# Side-chain replacements in a minibinder against a Coprobacillaceae phage protein

The target was a phage protein from Coprobacillaceae.

Target sequence: MELTINNQVYEFKAGIGFLRDANKRIQQKIEGTDRVKDVGLQYLIAGIIDGEIEDLIDTLDLMNKGCAPRLTKKQIENYIEEVEDIDKLFDEVLGFLKNANVSKRITKDLLRRVEEARKNQ

Starting binder: MSERELRVARRLRERLERRGGPRLKVSEEEFVEVLKAIARDLREGRDLYFSFDADDEYGLVFAVVNGRIVMLLLSREELELIEEVFGEEEEQ

The predicted pose of the binder on its target:
């Protein structure tokens, strides 16, 4: 995935590095143990589906982390504040997550369940 | 909402917050709705889990409330409690 920010093209990848970094972002501690449950990717994807701006920032940051040129989090924040169509940006990121091997099954399953839940309301 | 439902919901919410997940962005009433939805799905045999490793005591469970996804890391014991407390209409 690519975005043009201030006339510069930036790359975004949803690979194993992204998966690891997403799971480090949110670590849920199991009571009475030192075990941590790796569910951070699931939480990020849910946030993208729900339209959460903070999750969009974090997703773009983590996806760009292994790419050149590098964006700072501040640059991503500024871009989001000024982007013409934020809903289109969410849709682009969600579409990328639907096709990436590390995230596509989770993304498609969540989208299916959300659609089913909305129809039953 | 019964007094028992509120007491159990508050205890579960406190435990979940101590587990270190994202902040729950639902009202107390919405959280009870989440628990009731999970209980109904459990009784109806619906698949509501994302990950439950074979030897794991905890699974990631989700519900949709007011168009939003709420994900909860819950133990098997907590799921049994949710089914018992929120799956029956014996509040008389």
């Amino acid at each position: 995935m690519e975005l043009t920010i201030n006339n510069q093209v930036y790359e975004f990848k949803a690979g194993i590095g992204f998966l690891r970094d997403a799971n480090k972002r949110i670590q849920q501690k199991i009571e009475g143990t030192d075990r941590v449950k790796d569910v951070g990717l699931q939480y990020l994807i849910a946030g993208i589906i729900d339209g959460e701006i903070e999750d969009l920032i974090d997703t773009l940051d983590l996806m760009n982390k292994g790419c050149a040129p590098r964006l700072t989090k501040k640059q991503i924040e500024n871009y989001i504040e000024e982007v013409e169509d934020i809903d289109k940006l969410f849709d682009e990121v969600l579409g990328f997550l639907k096709n990436a091997n590390v995230s596509k099954r989770i993304t498609k399953d969540l989208l299916r369940r959300v659609e089913e839940a909305r129809k039953n309301q | 909402m019964s007094e028992r439902e509120l007491r159990v919901a508050r205890r579960l919410r406190e435990r979940l917050e101590r587990r270190g997940g994202p902040r729950l962005k639902v009202s107390e009433e919405e959280f009870v709705e989440v628990l009731k939805a999970i209980a109904r799905d459990l009784r109806e045999g619906r698949d509501l889990y994302f990950s439950f490793d074979a030897d794991d005591e905890y699974g990631l469970v989700f519900a949709v409330v007011n168009g939003r996804i709420v994900m909860l890391l819950l133990s098997r014991e907590e799921l049994e409690l949710i089914e018992e407390v929120f799956g029956e209409e014996e509040e008389q």

All structures and binding outcomes described here were computed predictions, not measurements.

## 1. p.Leu48Pro and p.Met71Leu

Together, p.Leu48Pro and p.Met71Leu were predicted to boost binding, so this variant became the baseline, the design on which further replacements were made and judged. In the binder's second strand, Leu71 kept methionine's contacts with target Gln42 and Tyr43 and added a backbone hydrogen bond to Tyr43. Loop position 48 still only grazed target Arg113, which gained a backbone hydrogen bond from binder Tyr49 and lost its bonds with binder Asp47. Neither replacement could be credited alone.

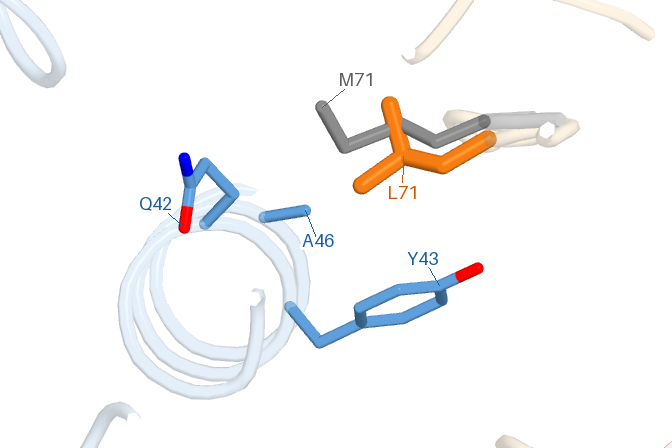
The p.Met71Leu replacement, old side chain gray and new orange, with target Gln42, Tyr43 and Ala46 in blue. Only one of the repeated predictions is pictured each time, with dashes for its possible hydrogen bonds; only those that persist from model to model count as bonds in the text.

## 2. p.Pro22Ala and p.Ile69Leu

With p.Pro22Ala and p.Ile69Leu, predicted binding was much weaker. The binder's loop proline had rested against target Ile26 and Tyr43, whereas alanine made no lasting contact. In the second strand, Leu69 retained isoleucine's contacts with target Ala46, Ile49, Asp50 and Val114. Lost proline packing was the more visible explanation, although leucine's different branching may also have mattered.

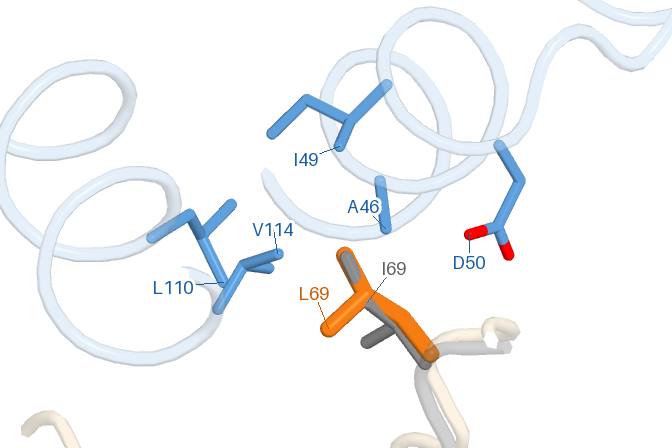
The p.Ile69Leu replacement among target Ala46, Ile49, Asp50 and Val114.

## 3. p.Phe62Tyr and p.Leu71Pro

The pair p.Phe62Tyr and p.Leu71Pro was predicted to diminish binding greatly. Binder position 62, in the first strand, kept target Leu110 but traded Arg113 and Val114 for Gln42. Binder Pro71 held on to target Tyr43 but lost Gln42. Proline lacks an amide hydrogen and suits strands poorly, so it may have disturbed the binder's sheet.

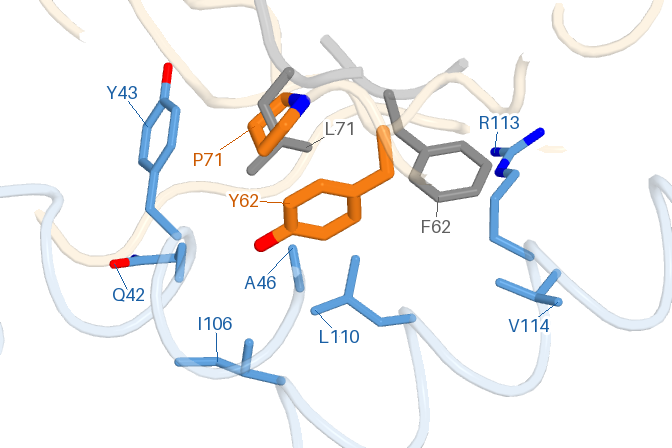
The p.Phe62Tyr and p.Leu71Pro replacements with target Gln42, Tyr43, Leu110, Arg113 and Val114.

## 4. p.Tyr49Glu and p.Arg68Glu

Introducing p.Tyr49Glu and p.Arg68Glu left predicted binding essentially unchanged, and the baseline stayed. Binder loop position 49 bonded to target Arg113 through its backbone, which glutamate could do as well as tyrosine. Second-strand Glu68 made fuller contact with target Asp50 but lay near the like-charged target Glu52, so gain and repulsion may have cancelled.

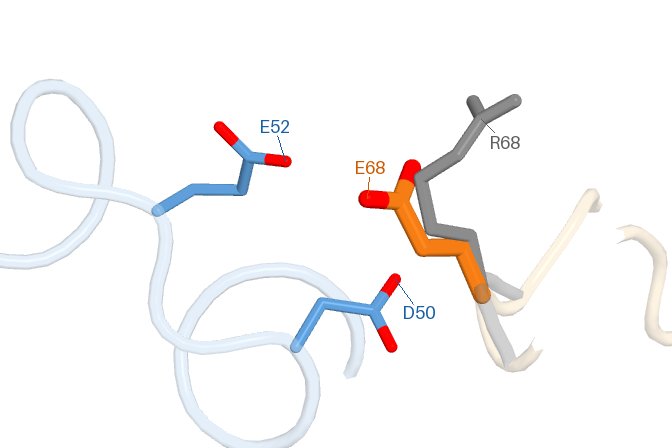
The p.Arg68Glu replacement beside target Asp50 and Glu52.

## 5. p.Phe52Trp and p.Phe62Tyr

Predicted binding was about the same with p.Phe52Trp and p.Phe62Tyr, and neither was kept. Binder loop position 52 lost its contact with target Arg105, while Tyr62 touched target Arg113 but no longer Leu110 or Val114. The contacts did not explain why these losses were tolerated. Because Tyr62 was accommodated here, Pro71 seemed the likelier cause of the drop in variant 3.

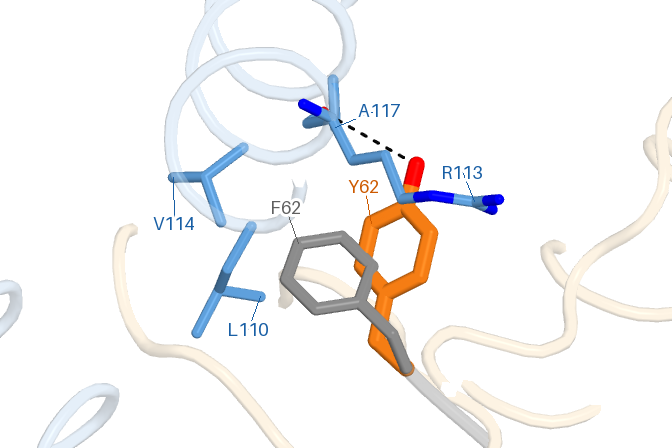
The p.Phe62Tyr replacement with target Leu110, Arg113, Val114 and Ala117.

## 6. p.Pro48Tyr and p.Leu60Tyr

Combining p.Pro48Tyr and p.Leu60Tyr made predicted binding far weaker. Binder Tyr48 gained contacts with target Arg113 and Glu116, including a hydrogen bond to the latter. In the first strand, however, Leu60 had nestled against target Val39, Gln42 and Tyr43, and tyrosine kept only Val39. Binder Phe50 also left target Leu110 and Arg113. The lost packing probably outweighed the gains.

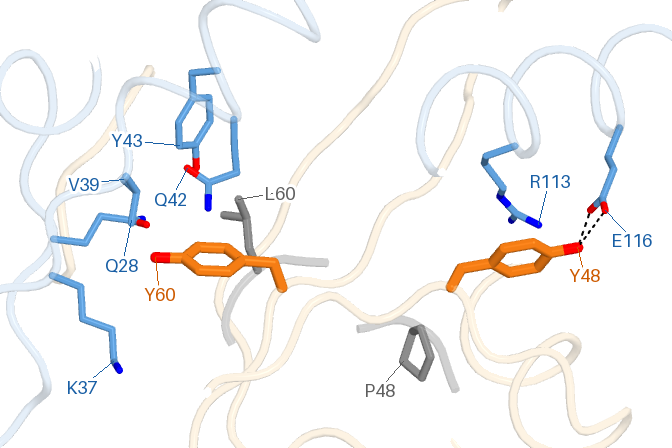
The p.Leu60Tyr and p.Pro48Tyr replacements with target Val39, Gln42, Tyr43, Arg113 and Glu116.

## 7. p.Ser51Asn and p.Gly67Asp

With p.Ser51Asn and p.Gly67Asp, predicted binding was stronger, and both loop replacements joined the baseline. Binder Gly67 had only brushed target Asp50, but aspartate formed a salt bridge with target Arg118. Binder Asn51 made marginal contact with target Val39 and Gln42. Elsewhere, binder Asp56 paired with target Arg35 and Lys37, while binder Asp55 lost its bridge to Arg35. Better charge pairing was a plausible explanation.

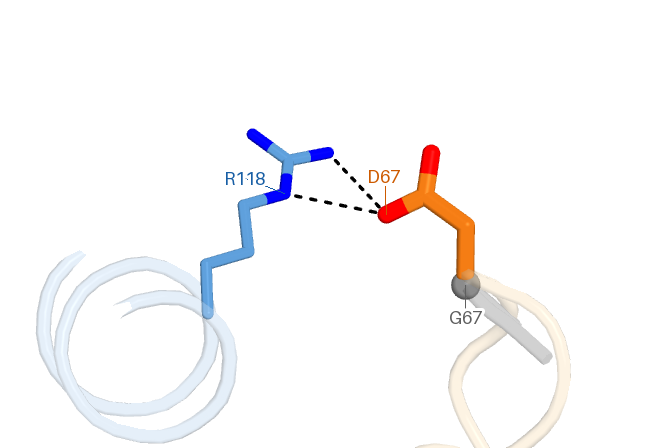
The p.Gly67Asp replacement beside target Arg118.

## 8. p.Val61Pro and p.Leu71Met

The replacements p.Val61Pro and p.Leu71Met were predicted to diminish binding. Binder position 61, in the first strand, had no stable target contact before or after, but its neighbor Leu60 lost target Tyr43. Binder Met71 kept target Gln42 and Tyr43 and also reached Leu110. Proline may have distorted the strand, or restoring methionine may have undone part of the earlier gain.

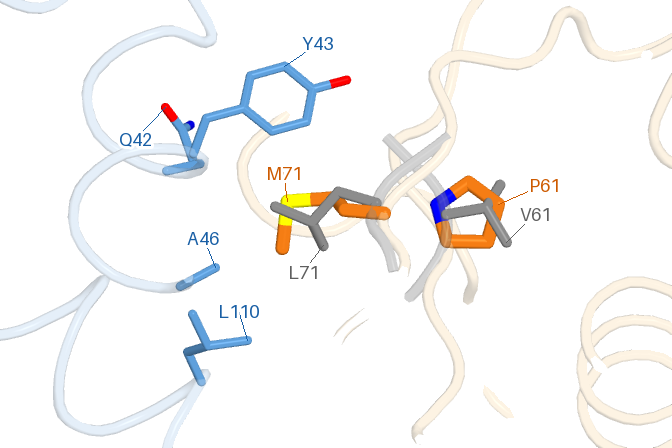
The p.Leu71Met and p.Val61Pro replacements with target Gln42, Tyr43, Ala46 and Leu110.

## 9. p.Asp53Glu and p.Asp56Trp

Predicted binding was weaker with p.Asp53Glu and p.Asp56Trp. In the binder's acidic loop, Asp56 had formed salt bridges with target Arg35 and Lys37, whereas uncharged tryptophan merely skimmed Arg35. Binder position 53 made no persistent contact with either side chain, pointing to the lost charge at 56 as the likelier cause.

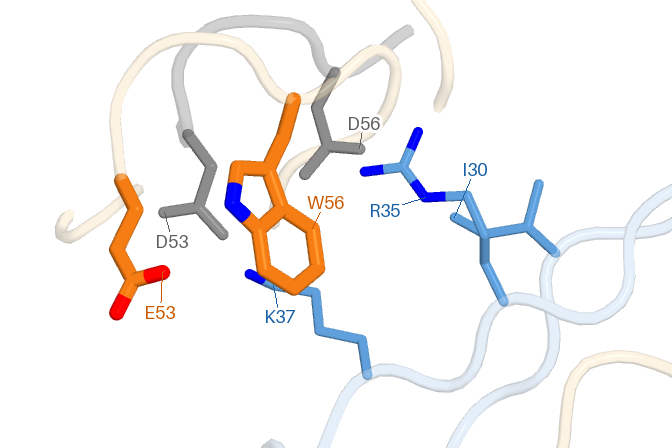
The p.Asp56Trp and p.Asp53Glu replacements with target Ile30, Arg35 and Lys37.

## 10. p.Gly21Asn and p.Asp47Trp

A variant carrying p.Gly21Asn and p.Asp47Trp had weaker predicted binding. Binder Asn21 gained hydrogen bonds to target Gln28 and Tyr43, and binder Trp47 bonded through its backbone to target Arg113. Both loop positions had previously made only faint contact, so the contacts did not account for the decline.

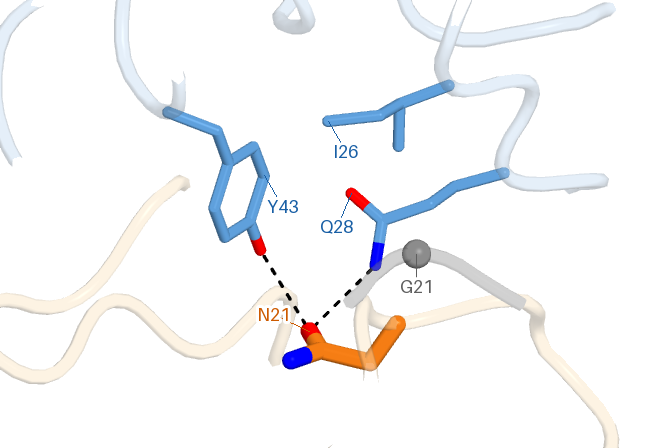
The p.Gly21Asn replacement near target Ile26, Gln28 and Tyr43.

## 11. p.Gly20Ser and p.Pro22Leu

Together, p.Gly20Ser and p.Pro22Leu were predicted to diminish binding. Binder Leu22 preserved the contacts with target Ile26 and Tyr43, and position 20 remained peripheral. However, the backbone-to-backbone hydrogen bond between binder Arg19 and target Lys29 disappeared. Glycine and proline have unusual backbone preferences and may have shaped the loop for that bond.

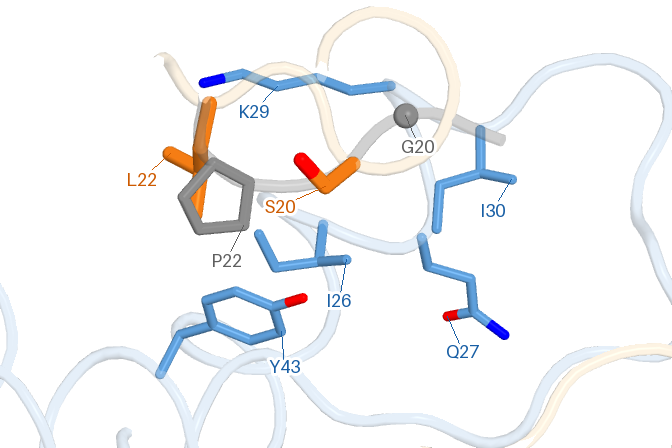
The p.Pro22Leu and p.Gly20Ser replacements with target Ile26, Lys29 and Tyr43.

## 12. p.Phe50Leu and p.Asp55Glu

The pair p.Phe50Leu and p.Asp55Glu was predicted to boost binding and entered the baseline. In the binder's loop, Leu50 kept target Leu110 and Arg113 while giving up Gln42, Ile106 and Asp109, and the backbones of binder Asp47 and Pro48 gained hydrogen bonds to Arg113. Binder Glu55 formed a salt bridge with target Arg35, as did binder Asp53. The smaller leucine may have let the loop settle, while glutamate's extra length may have helped it reach its partner.

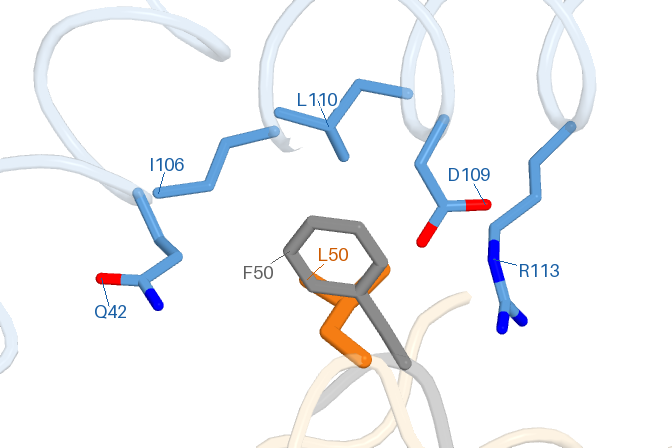
The p.Phe50Leu replacement with target Gln42, Ile106, Asp109, Leu110 and Arg113.

## 13. p.Asp53Glu and p.Leu71Asn

Predicted binding became much weaker with p.Asp53Glu and p.Leu71Asn. Binder position 53 lost its salt bridges to target Arg35 and Lys37 despite keeping its charge, and binder Glu55 lost Arg35 too. Binder Asn71 stayed against target Tyr43 but exchanged packing against Gln42 for a hydrogen bond. That bond apparently could not offset the disrupted charge pairing and the loss of a nonpolar side chain.

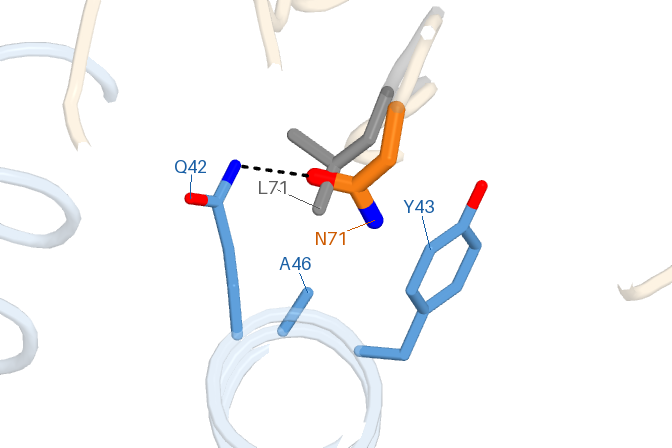
The p.Leu71Asn replacement beside target Gln42, Tyr43 and Ala46.

## 14. p.Asp47Ala and p.Leu50Tyr

Introducing p.Asp47Ala and p.Leu50Tyr was predicted to diminish binding sharply. Binder Ala47 retained the backbone hydrogen bond to target Arg113, but binder Tyr50 moved from target Leu110 and Arg113 to Arg105, Ile106 and Asp109. Binder Pro48 lost its bond to Arg113, and some first-strand packing disappeared. The larger, more polar ring may have displaced the loop.

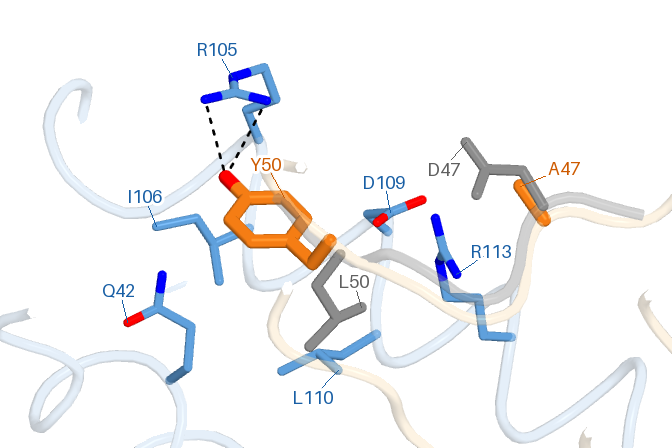
The p.Leu50Tyr and p.Asp47Ala replacements with target Arg105, Ile106, Asp109, Leu110 and Arg113.

## 15. p.Leu50Asn and p.Glu55Lys

With p.Leu50Asn and p.Glu55Lys, predicted binding was far weaker. Binder Asn50 abandoned target Leu110 and Arg113, touching Ile106 and hydrogen bonding to Asp109 instead. Binder Lys55 lost the bridge to target Arg35, and binder Asp53 lost its bridges as well. Both a polar residue at a hydrophobic site and a positive charge facing a basic patch probably carried a cost.

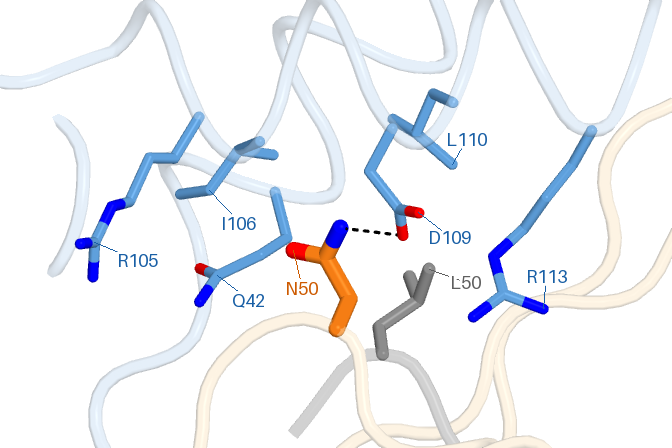
The p.Leu50Asn replacement with target Ile106, Asp109, Leu110 and Arg113.

## 16. p.Leu50Glu and p.Ile69His

Combining p.Leu50Glu and p.Ile69His was predicted to diminish binding greatly. Binder Glu50 only grazed target Arg112 and Arg113, and the backbones of binder Asp47 and Tyr49 let go of Arg113. Binder His69 kept isoleucine's contacts and added hydrogen bonds to target Asp50 and the Leu110 backbone. These apparently did not repay the lost loop packing, and burying a polar ring may itself have been costly.

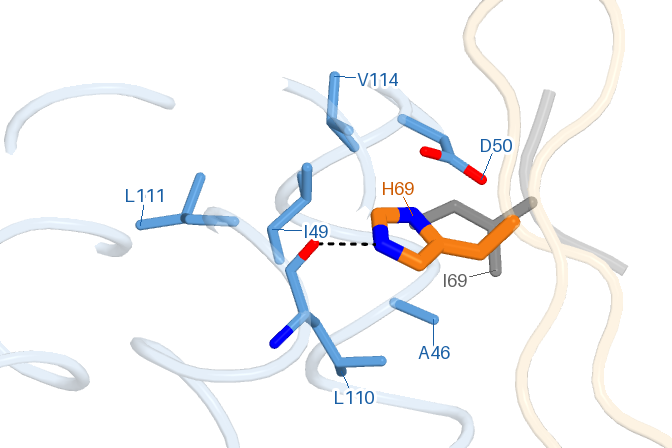
The p.Ile69His replacement among target Ala46, Ile49, Asp50, Leu110 and Val114.

## 17. p.Leu60Glu and p.Asp67Gly

Predicted binding was weaker after p.Leu60Glu and p.Asp67Gly. Binder Glu60 still lay against target Gln42 and Tyr43 and gained a hydrogen bond to Tyr43, but lost the nonpolar Val39. Glycine at binder position 67 removed the salt bridge to target Arg118. Either loss could have explained the result.

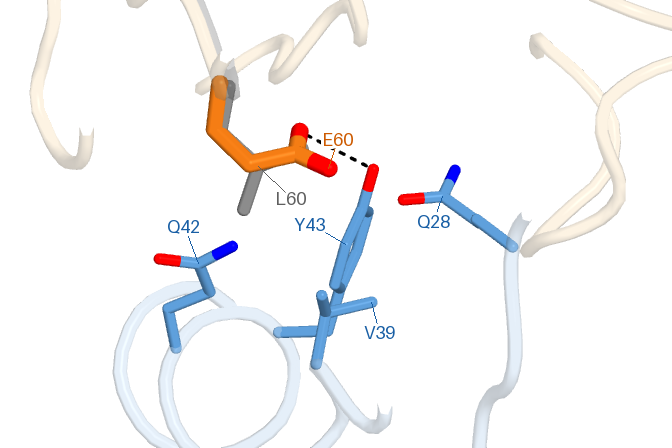
The p.Leu60Glu replacement with target Gln28, Val39, Gln42 and Tyr43.

## 18. p.Leu50Lys and p.Asp67Thr

The variant with p.Leu50Lys and p.Asp67Thr had much weaker predicted binding. Binder Lys50 made no lasting contact, perhaps repelled by target Arg113, which also lost its backbone hydrogen bonds from binder Pro48 and Tyr49. Uncharged binder Thr67 could not bridge to target Arg118. A new salt bridge between binder Arg19 and target Glu31 evidently did not compensate.

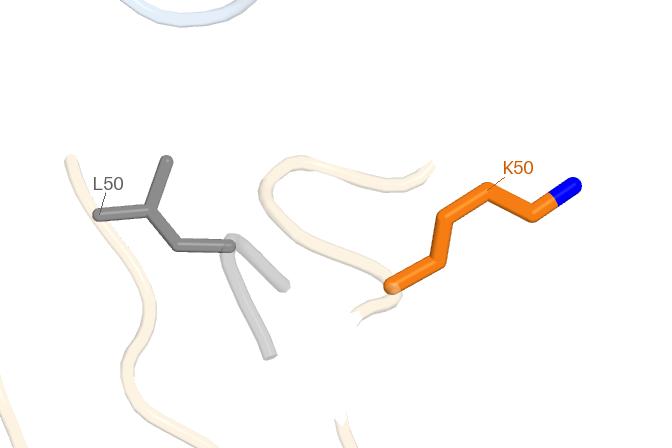
The p.Leu50Lys replacement, with the old binder overlaid on the new pose and no target residue near enough to draw.

## What this target wanted from a binder

Variant 12 was the best overall, with a confidently modelled interface and much stronger predicted binding than the start. It carried p.Leu48Pro, p.Phe50Leu, p.Ser51Asn, p.Asp55Glu, p.Gly67Asp and p.Met71Leu.

Final binder: MSERELRVARRLRERLERRGGPRLKVSEEEFVEVLKAIARDLREGRDPYLNFDAEDEYGLVFAVVNDRIVLLLLSREELELIEEVFGEEEEQ

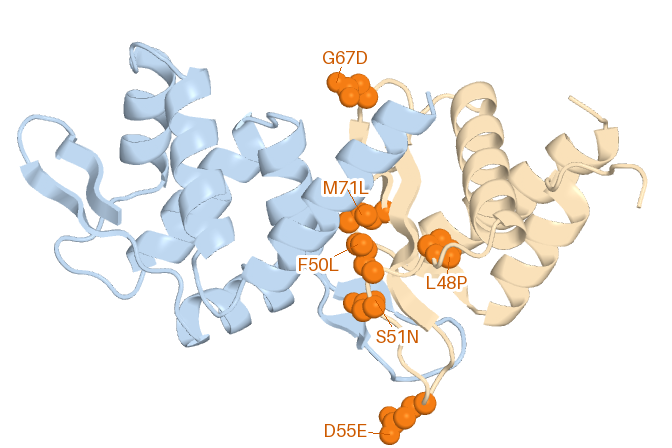
The final complex, with the target pale blue, the binder pale orange and side chains that differ from the start as orange spheres.

Because replacements came in pairs, preferences at single positions remained inferences. The predictions favored a nonpolar face on the binder's strands: leucines at 60 and 71 against target Gln42 and Tyr43, isoleucine at 69 against target Ala46, Ile49 and Val114, and an aromatic ring at 62 beside target Arg113. In the binder's loops, they favored Pro22 against target Ile26 and Tyr43, with the preceding glycines intact, and Leu50 against target Leu110 and Arg113, with the backbone of binder residues 47 to 49 holding that arginine.

Around this core, the predictions favored acidic binder residues: Asp53, Glu55 and Asp56 facing the target's Arg35 and Lys37 patch, and Asp67 facing target Arg118. They disfavored variants that put proline in the strands, broke those salt bridges, or placed tyrosine or other polar or charged side chains at the binder's aliphatic contact sites, even when new hydrogen bonds formed.